The target is an archaeal UDP-glucose/GDP-mannose dehydrogenase C-terminal domain-containing protein.

Target sequence: MDVNDRQAHRAVELLRRHVELDGARVAVLGLAFKPQTDDVRNSRALDVIRLLDERGADVVAYDPEATENARRALDIDVEYADSAQDAVEDAAGIVIATDWDEFEGIDASGAVVVDGRRVEVRNAEVYEGLCW

Starting minibinder sequence: SRHFRQLHGKLLARYAHLKKLDPKAAKELKPLLDESQKHYNDVMEHEGAPMPERKKRNKKNYKAYRKARKAIRKAAKAAA

Computed backbone of the complex, before any changes:
């Protein structure tokens, strides 16, 4: 099991401590490997999405640049939002996988947040940080 | 399940608020609310189904819910 695989499992495990994933809407913010690219190769976000889907979550994803590459790389029925704030609206859980500047100050609207990139969010019910 | 109930309750409250602000707009948007209600009921009536079936129903419900919510919120903002 490689490092990306372990970190994706850890992120989902932290989320599961607070959210019943089966039937939950979960937002994944950031799909690119790193900010300012559209490259999704080796992206932890894609692994997180696969794990969430396996557990029955309804995933909504957003990335300012990498959405089309992620759509092509994933063989999973994932909703792709038009903006970060739209993605997190009505989410029970939010996973932040890439630290795009535009995610700073996002309104989590009472969701549980698992944040791999130390993005400052507002109004999270619970905030769990981890180092990606 | 619980998350769906919370979201549906919020949608109904938003619609009730719109109805007080702009009854004509509420009447025009009632079909979107009804579509959301139909899919919500379908999810709740089939919570015991296998996961692939639940995932399909859940996705249809979220889509109908979000469509109704967006329209209702936009109309309420315009009426305020």
């Amino acid at each position: 099991m490689d490092v990306n695989d372990r970190q994706a499992h850890r992120a989902v495990e932290l989320l599961r401590r607070h959210v019943e994933l089966d039937g939950a809407r979960v937002a994944v913010l950031g799909l690119a490997f790193k900010p300012q690219t559209d490259d999704v190769r080796n992206s932890r976000a894609l692994d997180v999405i696969r794990l969430l889907d396996e557990r029955g979550a309804d995933v909504v994803a957003y990335d300012p640049e990498a959405t089309e590459n992620a759509r092509r790389a994933l063989d999973i029925d994932v909703e792709y939002a038009d903006s970060a704030q739209d993605a997190v609206e009505d989410a029970a859980g939010i996973v932040i996988a890439t630290d795009w500047d535009e995610f700073e100050g996002i309104d989590a609207s009472g969701a549980v947040v698992v944040d791999g990139r130390r993005v400052e969010v507002r109004n999270a019910e619970v905030y769990e940080g981890l180092c990606w | 399940s619980r998350h769906f109930r919370q979201l549906h309750g919020k949608l109904l409250a938003r619609y009730a608020h719109l109805k007080k602000l702009d009854p004509k707009a509420a009447k025009e948007l009632k079909p979107l609310l009804d579509e959301s209600q139909k899919h919500y009921n379908d999810v709740m009536e089939h919570e015991g189904a296998p996961m692939p079936e639940r995932k399909k129903r859940n996705k249809k419900n979220y889509k109908a819910y979000r469509k109704a919510r967006k329209a209702i919120r936009k109309a309420a903002k315009a009426a305020a």

All structures and binding changes here are computed predictions, not measurements.

What does R54→D do to the starting binder, our first working design? R54, in binder helix 3, forms a salt bridge with target D22. The change is predicted to be damaging and is dropped. The variant cannot be placed reliably on the target, probably because two negative charges now face each other.

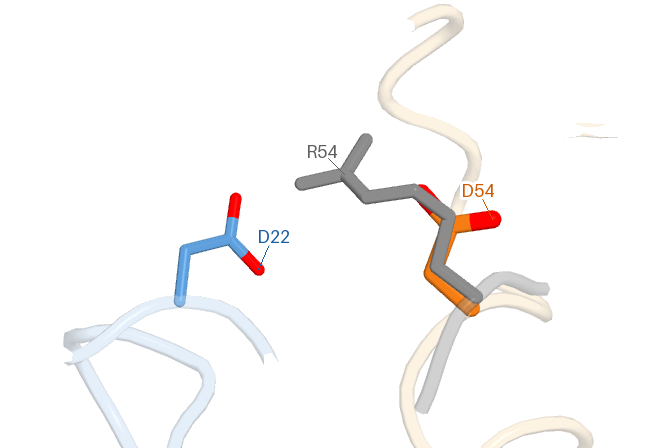
R54→D overlaid on the earlier pose near target D22, with the old side chain gray, the new one orange and the target blue. Dashes in these pictures mark polar contacts in a single prediction; the text follows the consensus of the predictions, so the two can differ.

How does H3→W fare in helix 1, where the histidine rests against target R25 and A92 and hydrogen-bonds to the D90 backbone? Predicted affinity is about the same, so H3 stays. Tryptophan lies along target D90, A91 and A92, and this packing may offset the lost hydrogen bond.

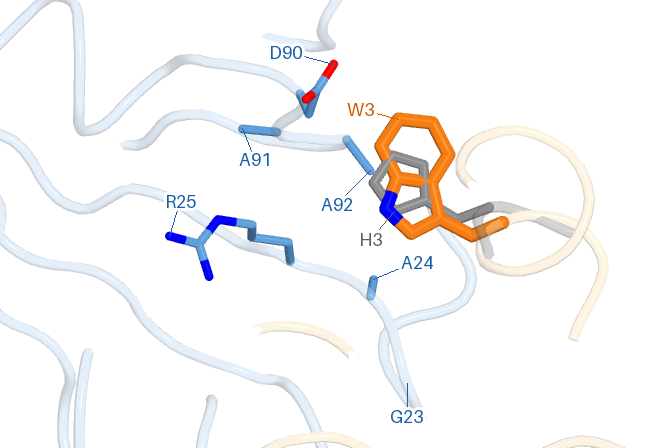
H3→W among target R25, D90, A91 and A92.

Does M51→L matter in helix 3, where methionine only grazes target E54, R55 and G56? It is computed to be neutral and is not kept. Leucine brushes target D22, E54 and G56, apparently trading one marginal contact for another.

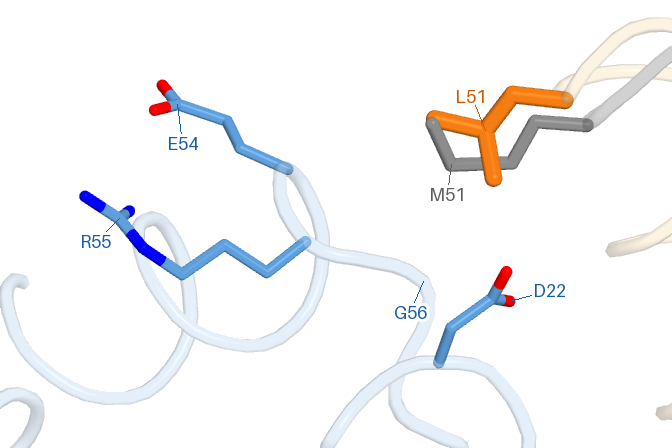
M51→L near target D22, E54, R55 and G56.

What about K59→R/Y65→F in helix 3? K59 forms a salt bridge with target D58 and hydrogen-bonds to the D77 backbone, while Y65 leans on and hydrogen-bonds to target D90. The pair is predicted to be tolerated, without gain, and is set aside. Arginine preserves both of lysine's polar links, which may explain the tolerance, while phenylalanine only skims D90.

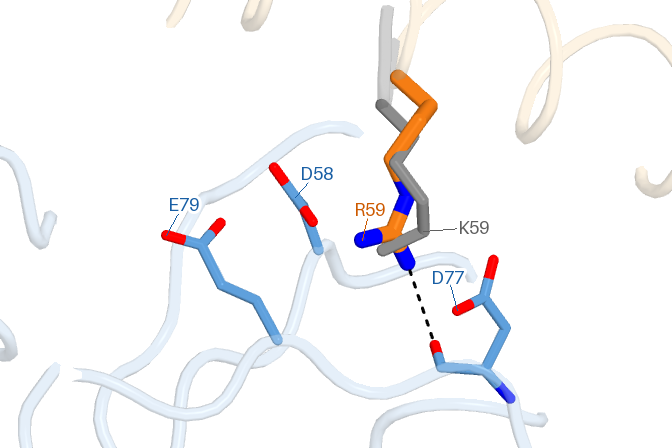
K59→R beside target D58, D77 and E79.

How does K70→R affect a helix 3 position that pairs with target D86? Predicted affinity holds level, and K70 remains. Arginine makes the same salt bridge, suggesting that either positive side chain serves.

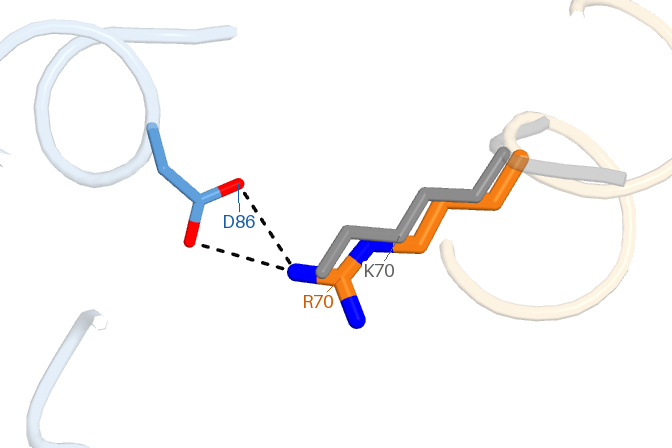
K70→R beside target D86.

What follows from K59→R/Y62→Q? K59 engages target D58 and D77, while Y62, also in helix 3, lies against target R25 and D58 and hydrogen-bonds to the G23 and R25 backbones. The variant matches the working design in silico and is not adopted. R59 shifts its salt bridge to D77, and Q62 keeps the packing without the hydrogen bonds. Those bonds may be dispensable, though the two changes could mask each other.

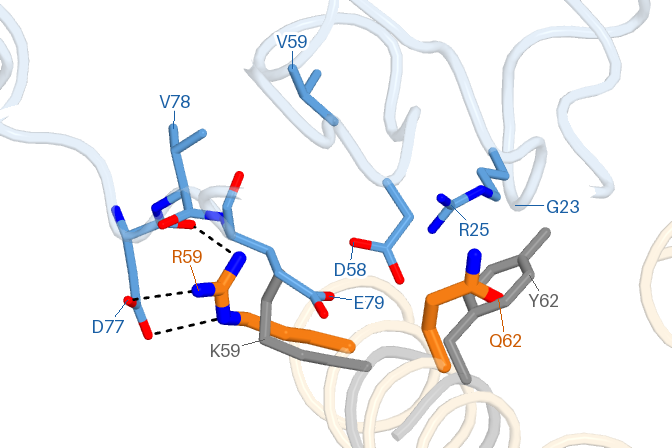
K59→R/Y62→Q with target G23, R25, D58 and D77.

What happens with R54→V, at the binder's salt bridge to target D22? Predicted affinity is lower, so arginine stays. No dependable binding geometry emerges, plausibly because short, uncharged valine cannot replace the ion pair.

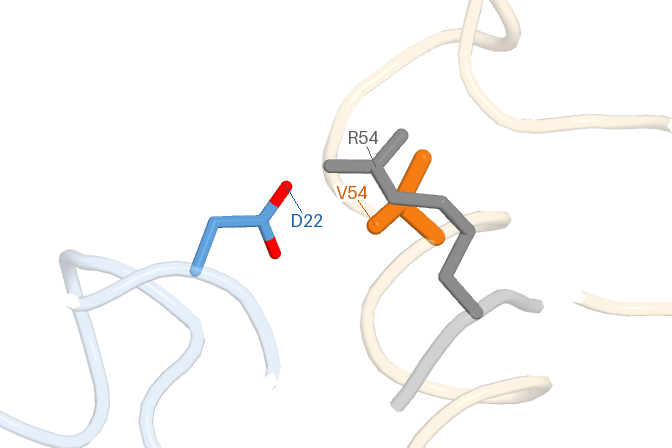
R54→V near target D22.

And R54→N, which offers that same target aspartate a polar amide? This variant underperforms in silico and is discarded, its placement uncertain. Together with aspartate and valine, it suggests that the position needs positive charge, long reach or both.

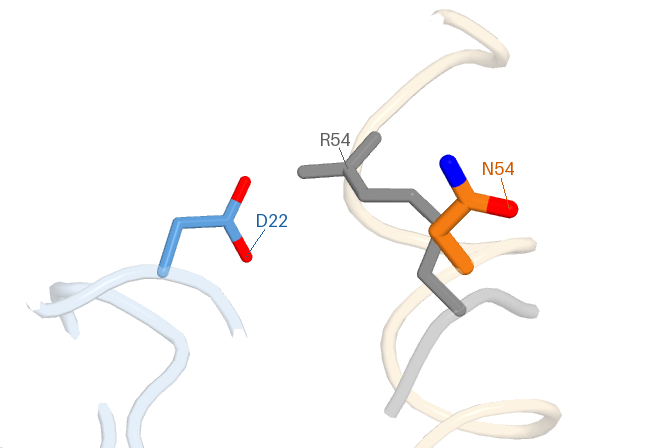
R54→N near target D22.

Does R14→H register in helix 1, where arginine just reaches target E89? Computed binding is essentially unchanged, and R14 is retained. Histidine makes no lasting target contact, so the original touch probably contributes little.

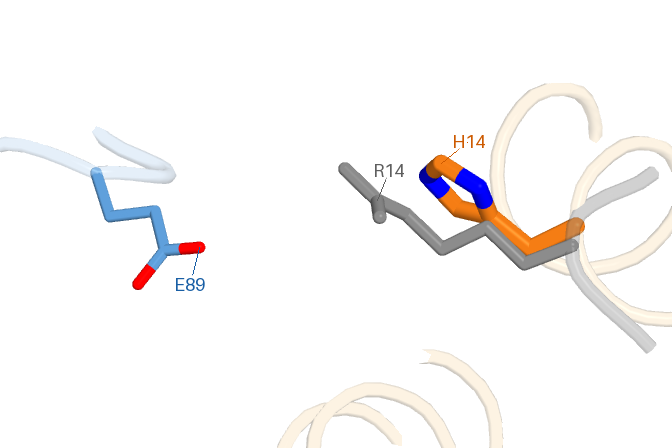
R14→H near target E89.

What does H3→K do where histidine meets target R25, A92 and the D90 backbone? It is computed to be unfavorable and is rejected. The variant finds no convincing position on the target. Since tryptophan is tolerated, the site may prefer a ring to a flexible positive chain next to target R25.

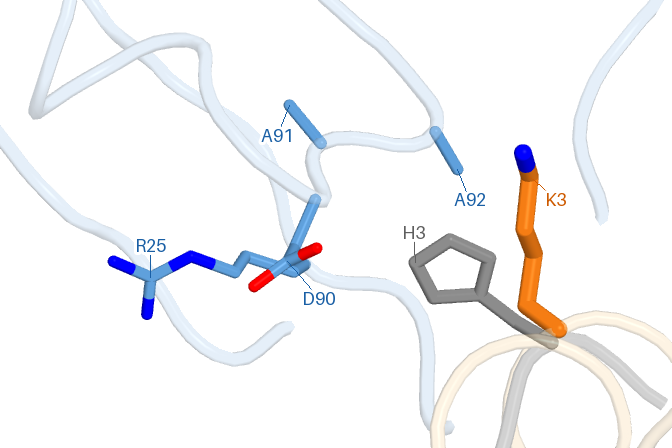
H3→K among target R25, D90, A91 and A92.

How does A13→R play out at a helix 1 position with no stable target contact? Predicted affinity stays much the same, and alanine is kept. Arginine finds no partner either, presumably because it lies outside the interface.

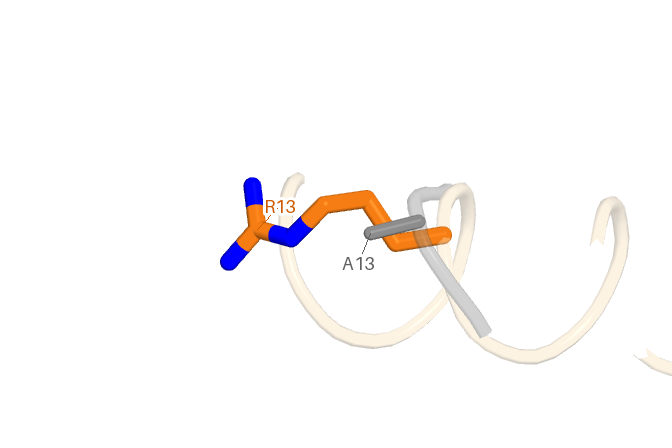
A13→R, with no target residue close enough to draw.

What comes of Y65→F/R73→D in helix 3? Y65 touches and hydrogen-bonds to target D90, and R73 forms a salt bridge with target E89. The pair is predicted to be advantageous and enters the working design. F65 still rests on D90, D73 has no regular target partner, and binder H3 gains contact with target A91. With two polar links lost, the contacts do not readily explain the gain, and neither change can be credited alone.

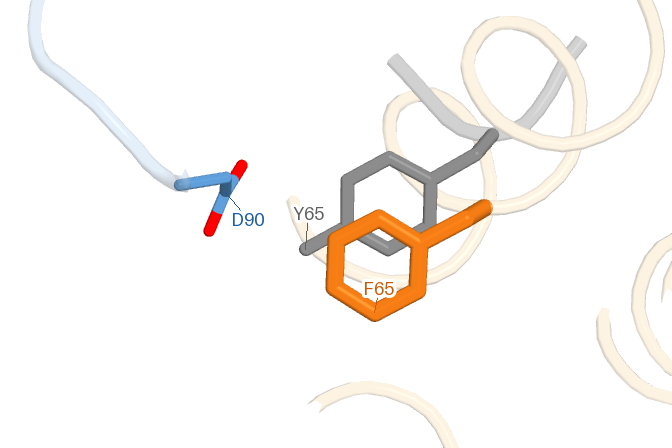
Y65→F beside target D90.

Does D22→S, at a binder loop position with no persistent target contact, have an effect? The step is neutral in silico and is not carried forward. Serine also stays clear of the target, the likely reason, although binder H3 and R66 add contacts with target R25.

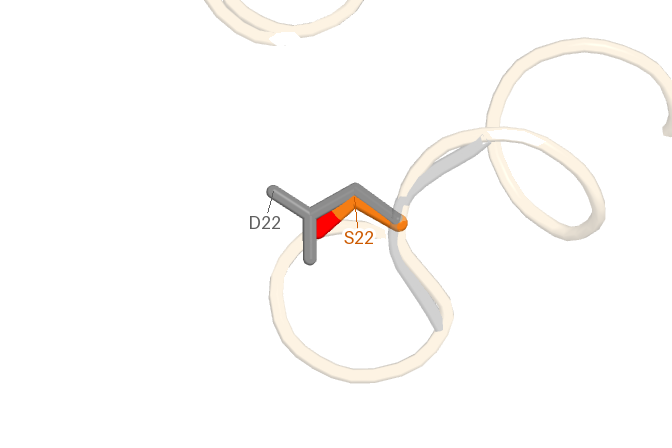
Binder D22→S, with the old binder overlaid on the new pose and no target residue close enough to draw.

What about R2→K, early in helix 1, where arginine has no consistent hold on the target? It is predicted to be tolerated but no better, so R2 stays. Lysine is equally unengaged, and conserving the charge probably leaves little to distinguish them.

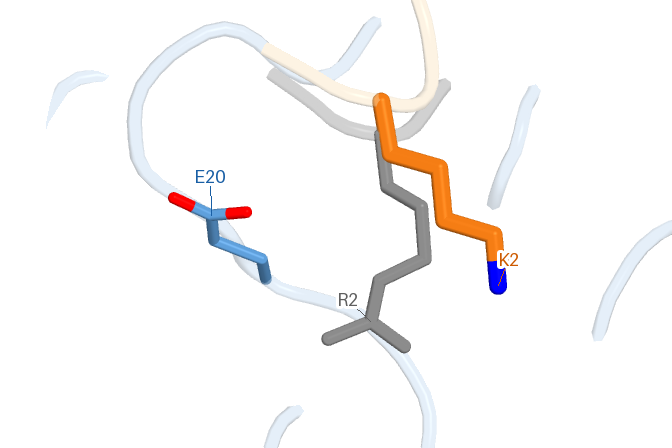
R2→K near target E20.

How does F4→I fare in helix 1, where the ring presses against target G23? Predicted affinity is far higher, and the change joins the working design. Isoleucine only grazes G23. Elsewhere, binder M51 settles against target R55 and binder R66 against target R25, while binder H3 loses contact with target A91. The smaller side chain may let helix 3 seat better, though these modest shifts do not fully explain so large an effect.

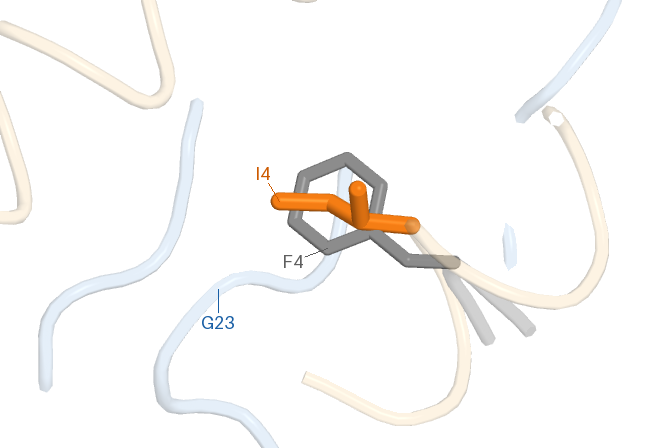
F4→I beside target G23.

What does Y62→M do, given tyrosine's hydrogen bonds to the target G23 and R25 backbones and its packing against R25 and D58? The variant outperforms the working design in silico and replaces it. Methionine keeps only the packing with R25. Binder H3 gains a hydrogen bond to that residue's backbone and contact with target A91, while binder I4 closes on G23 and binder S1 loses its hydrogen bond there. A slimmer, nonpolar side chain may give helix 1 room to fit.

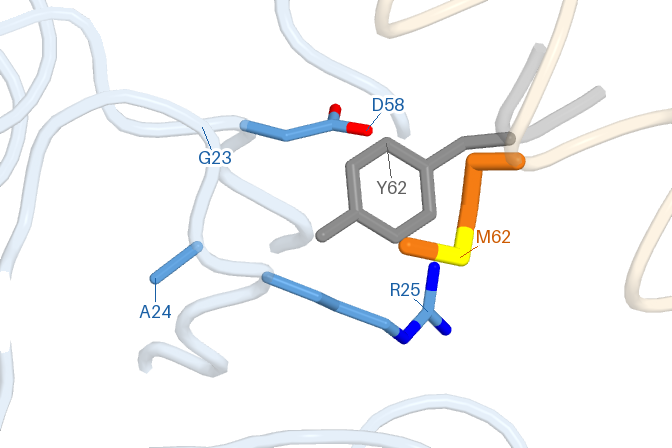
Y62→M with target G23, A24, R25 and D58.

What results from P52→K/M62→Y in helix 3? P52 has no sustained target contact, and M62 leans on target R25. The combination is computed to be unfavorable and is dropped. K52 finds no partner, while tyrosine recovers its former contacts and binder S1 its hydrogen bond to target G23. The previous step points to tyrosine as the likely cause, but a contribution from P52→K cannot be excluded.

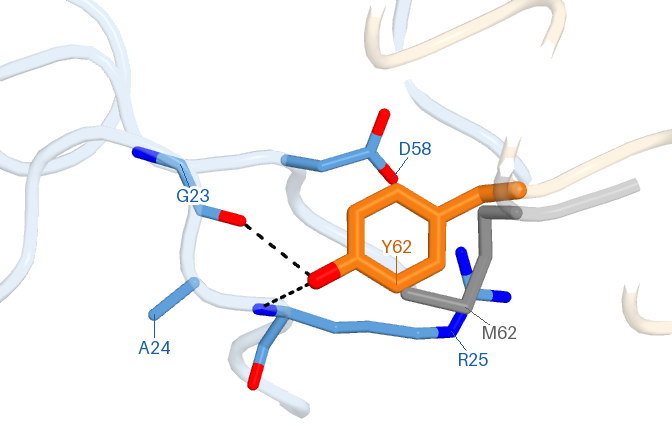
M62→Y with target G23, A24, R25 and D58.

The best design of the series carries F4→I/Y62→M/Y65→F/R73→D. Its interface is modelled with confidence, and its predicted affinity is far higher than that of the start.

Final sequence: SRHIRQLHGKLLARYAHLKKLDPKAAKELKPLLDESQKHYNDVMEHEGAPMPERKKRNKKNMKAFRKARKAIDKAAKAAA

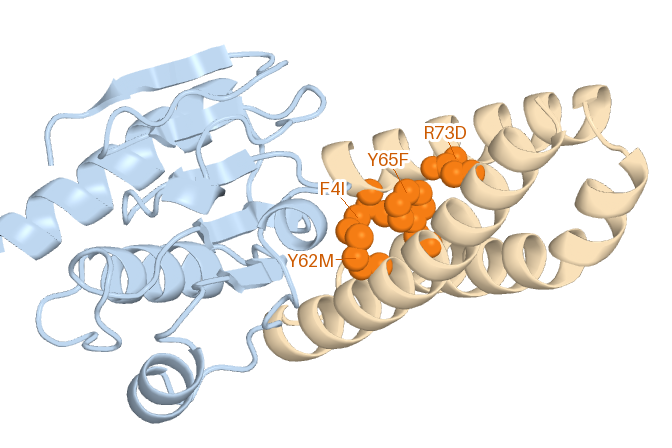
The final complex, with the target pale blue, the binder pale orange and side chains that differ from the start as orange spheres.

The predictions favor a binder that meets this target's acidic residues with long, positive side chains on helix 3. Binder R54 pairs with target D22, and likewise K55 with D53, K59 with D58, R66 with D86 and D90, R69 with E89 and D90, and K70 with D86. Arginine also serves at position 70, while positions 55, 66 and 69 are supported by modelled contacts alone.

Around target G23, R25 and D90 to A92, fit appears to count for more than extra hydrogen bonds. The predictions favor histidine or tryptophan at binder position 3, isoleucine over phenylalanine at 4, and methionine over tyrosine at 62. Phenylalanine at 65 and aspartate at 73 are supported as a pair. The changes to avoid, by these predictions, are aspartate, valine or asparagine at 54, lysine at 3, and a return to the original aromatic rings at 4 and 62.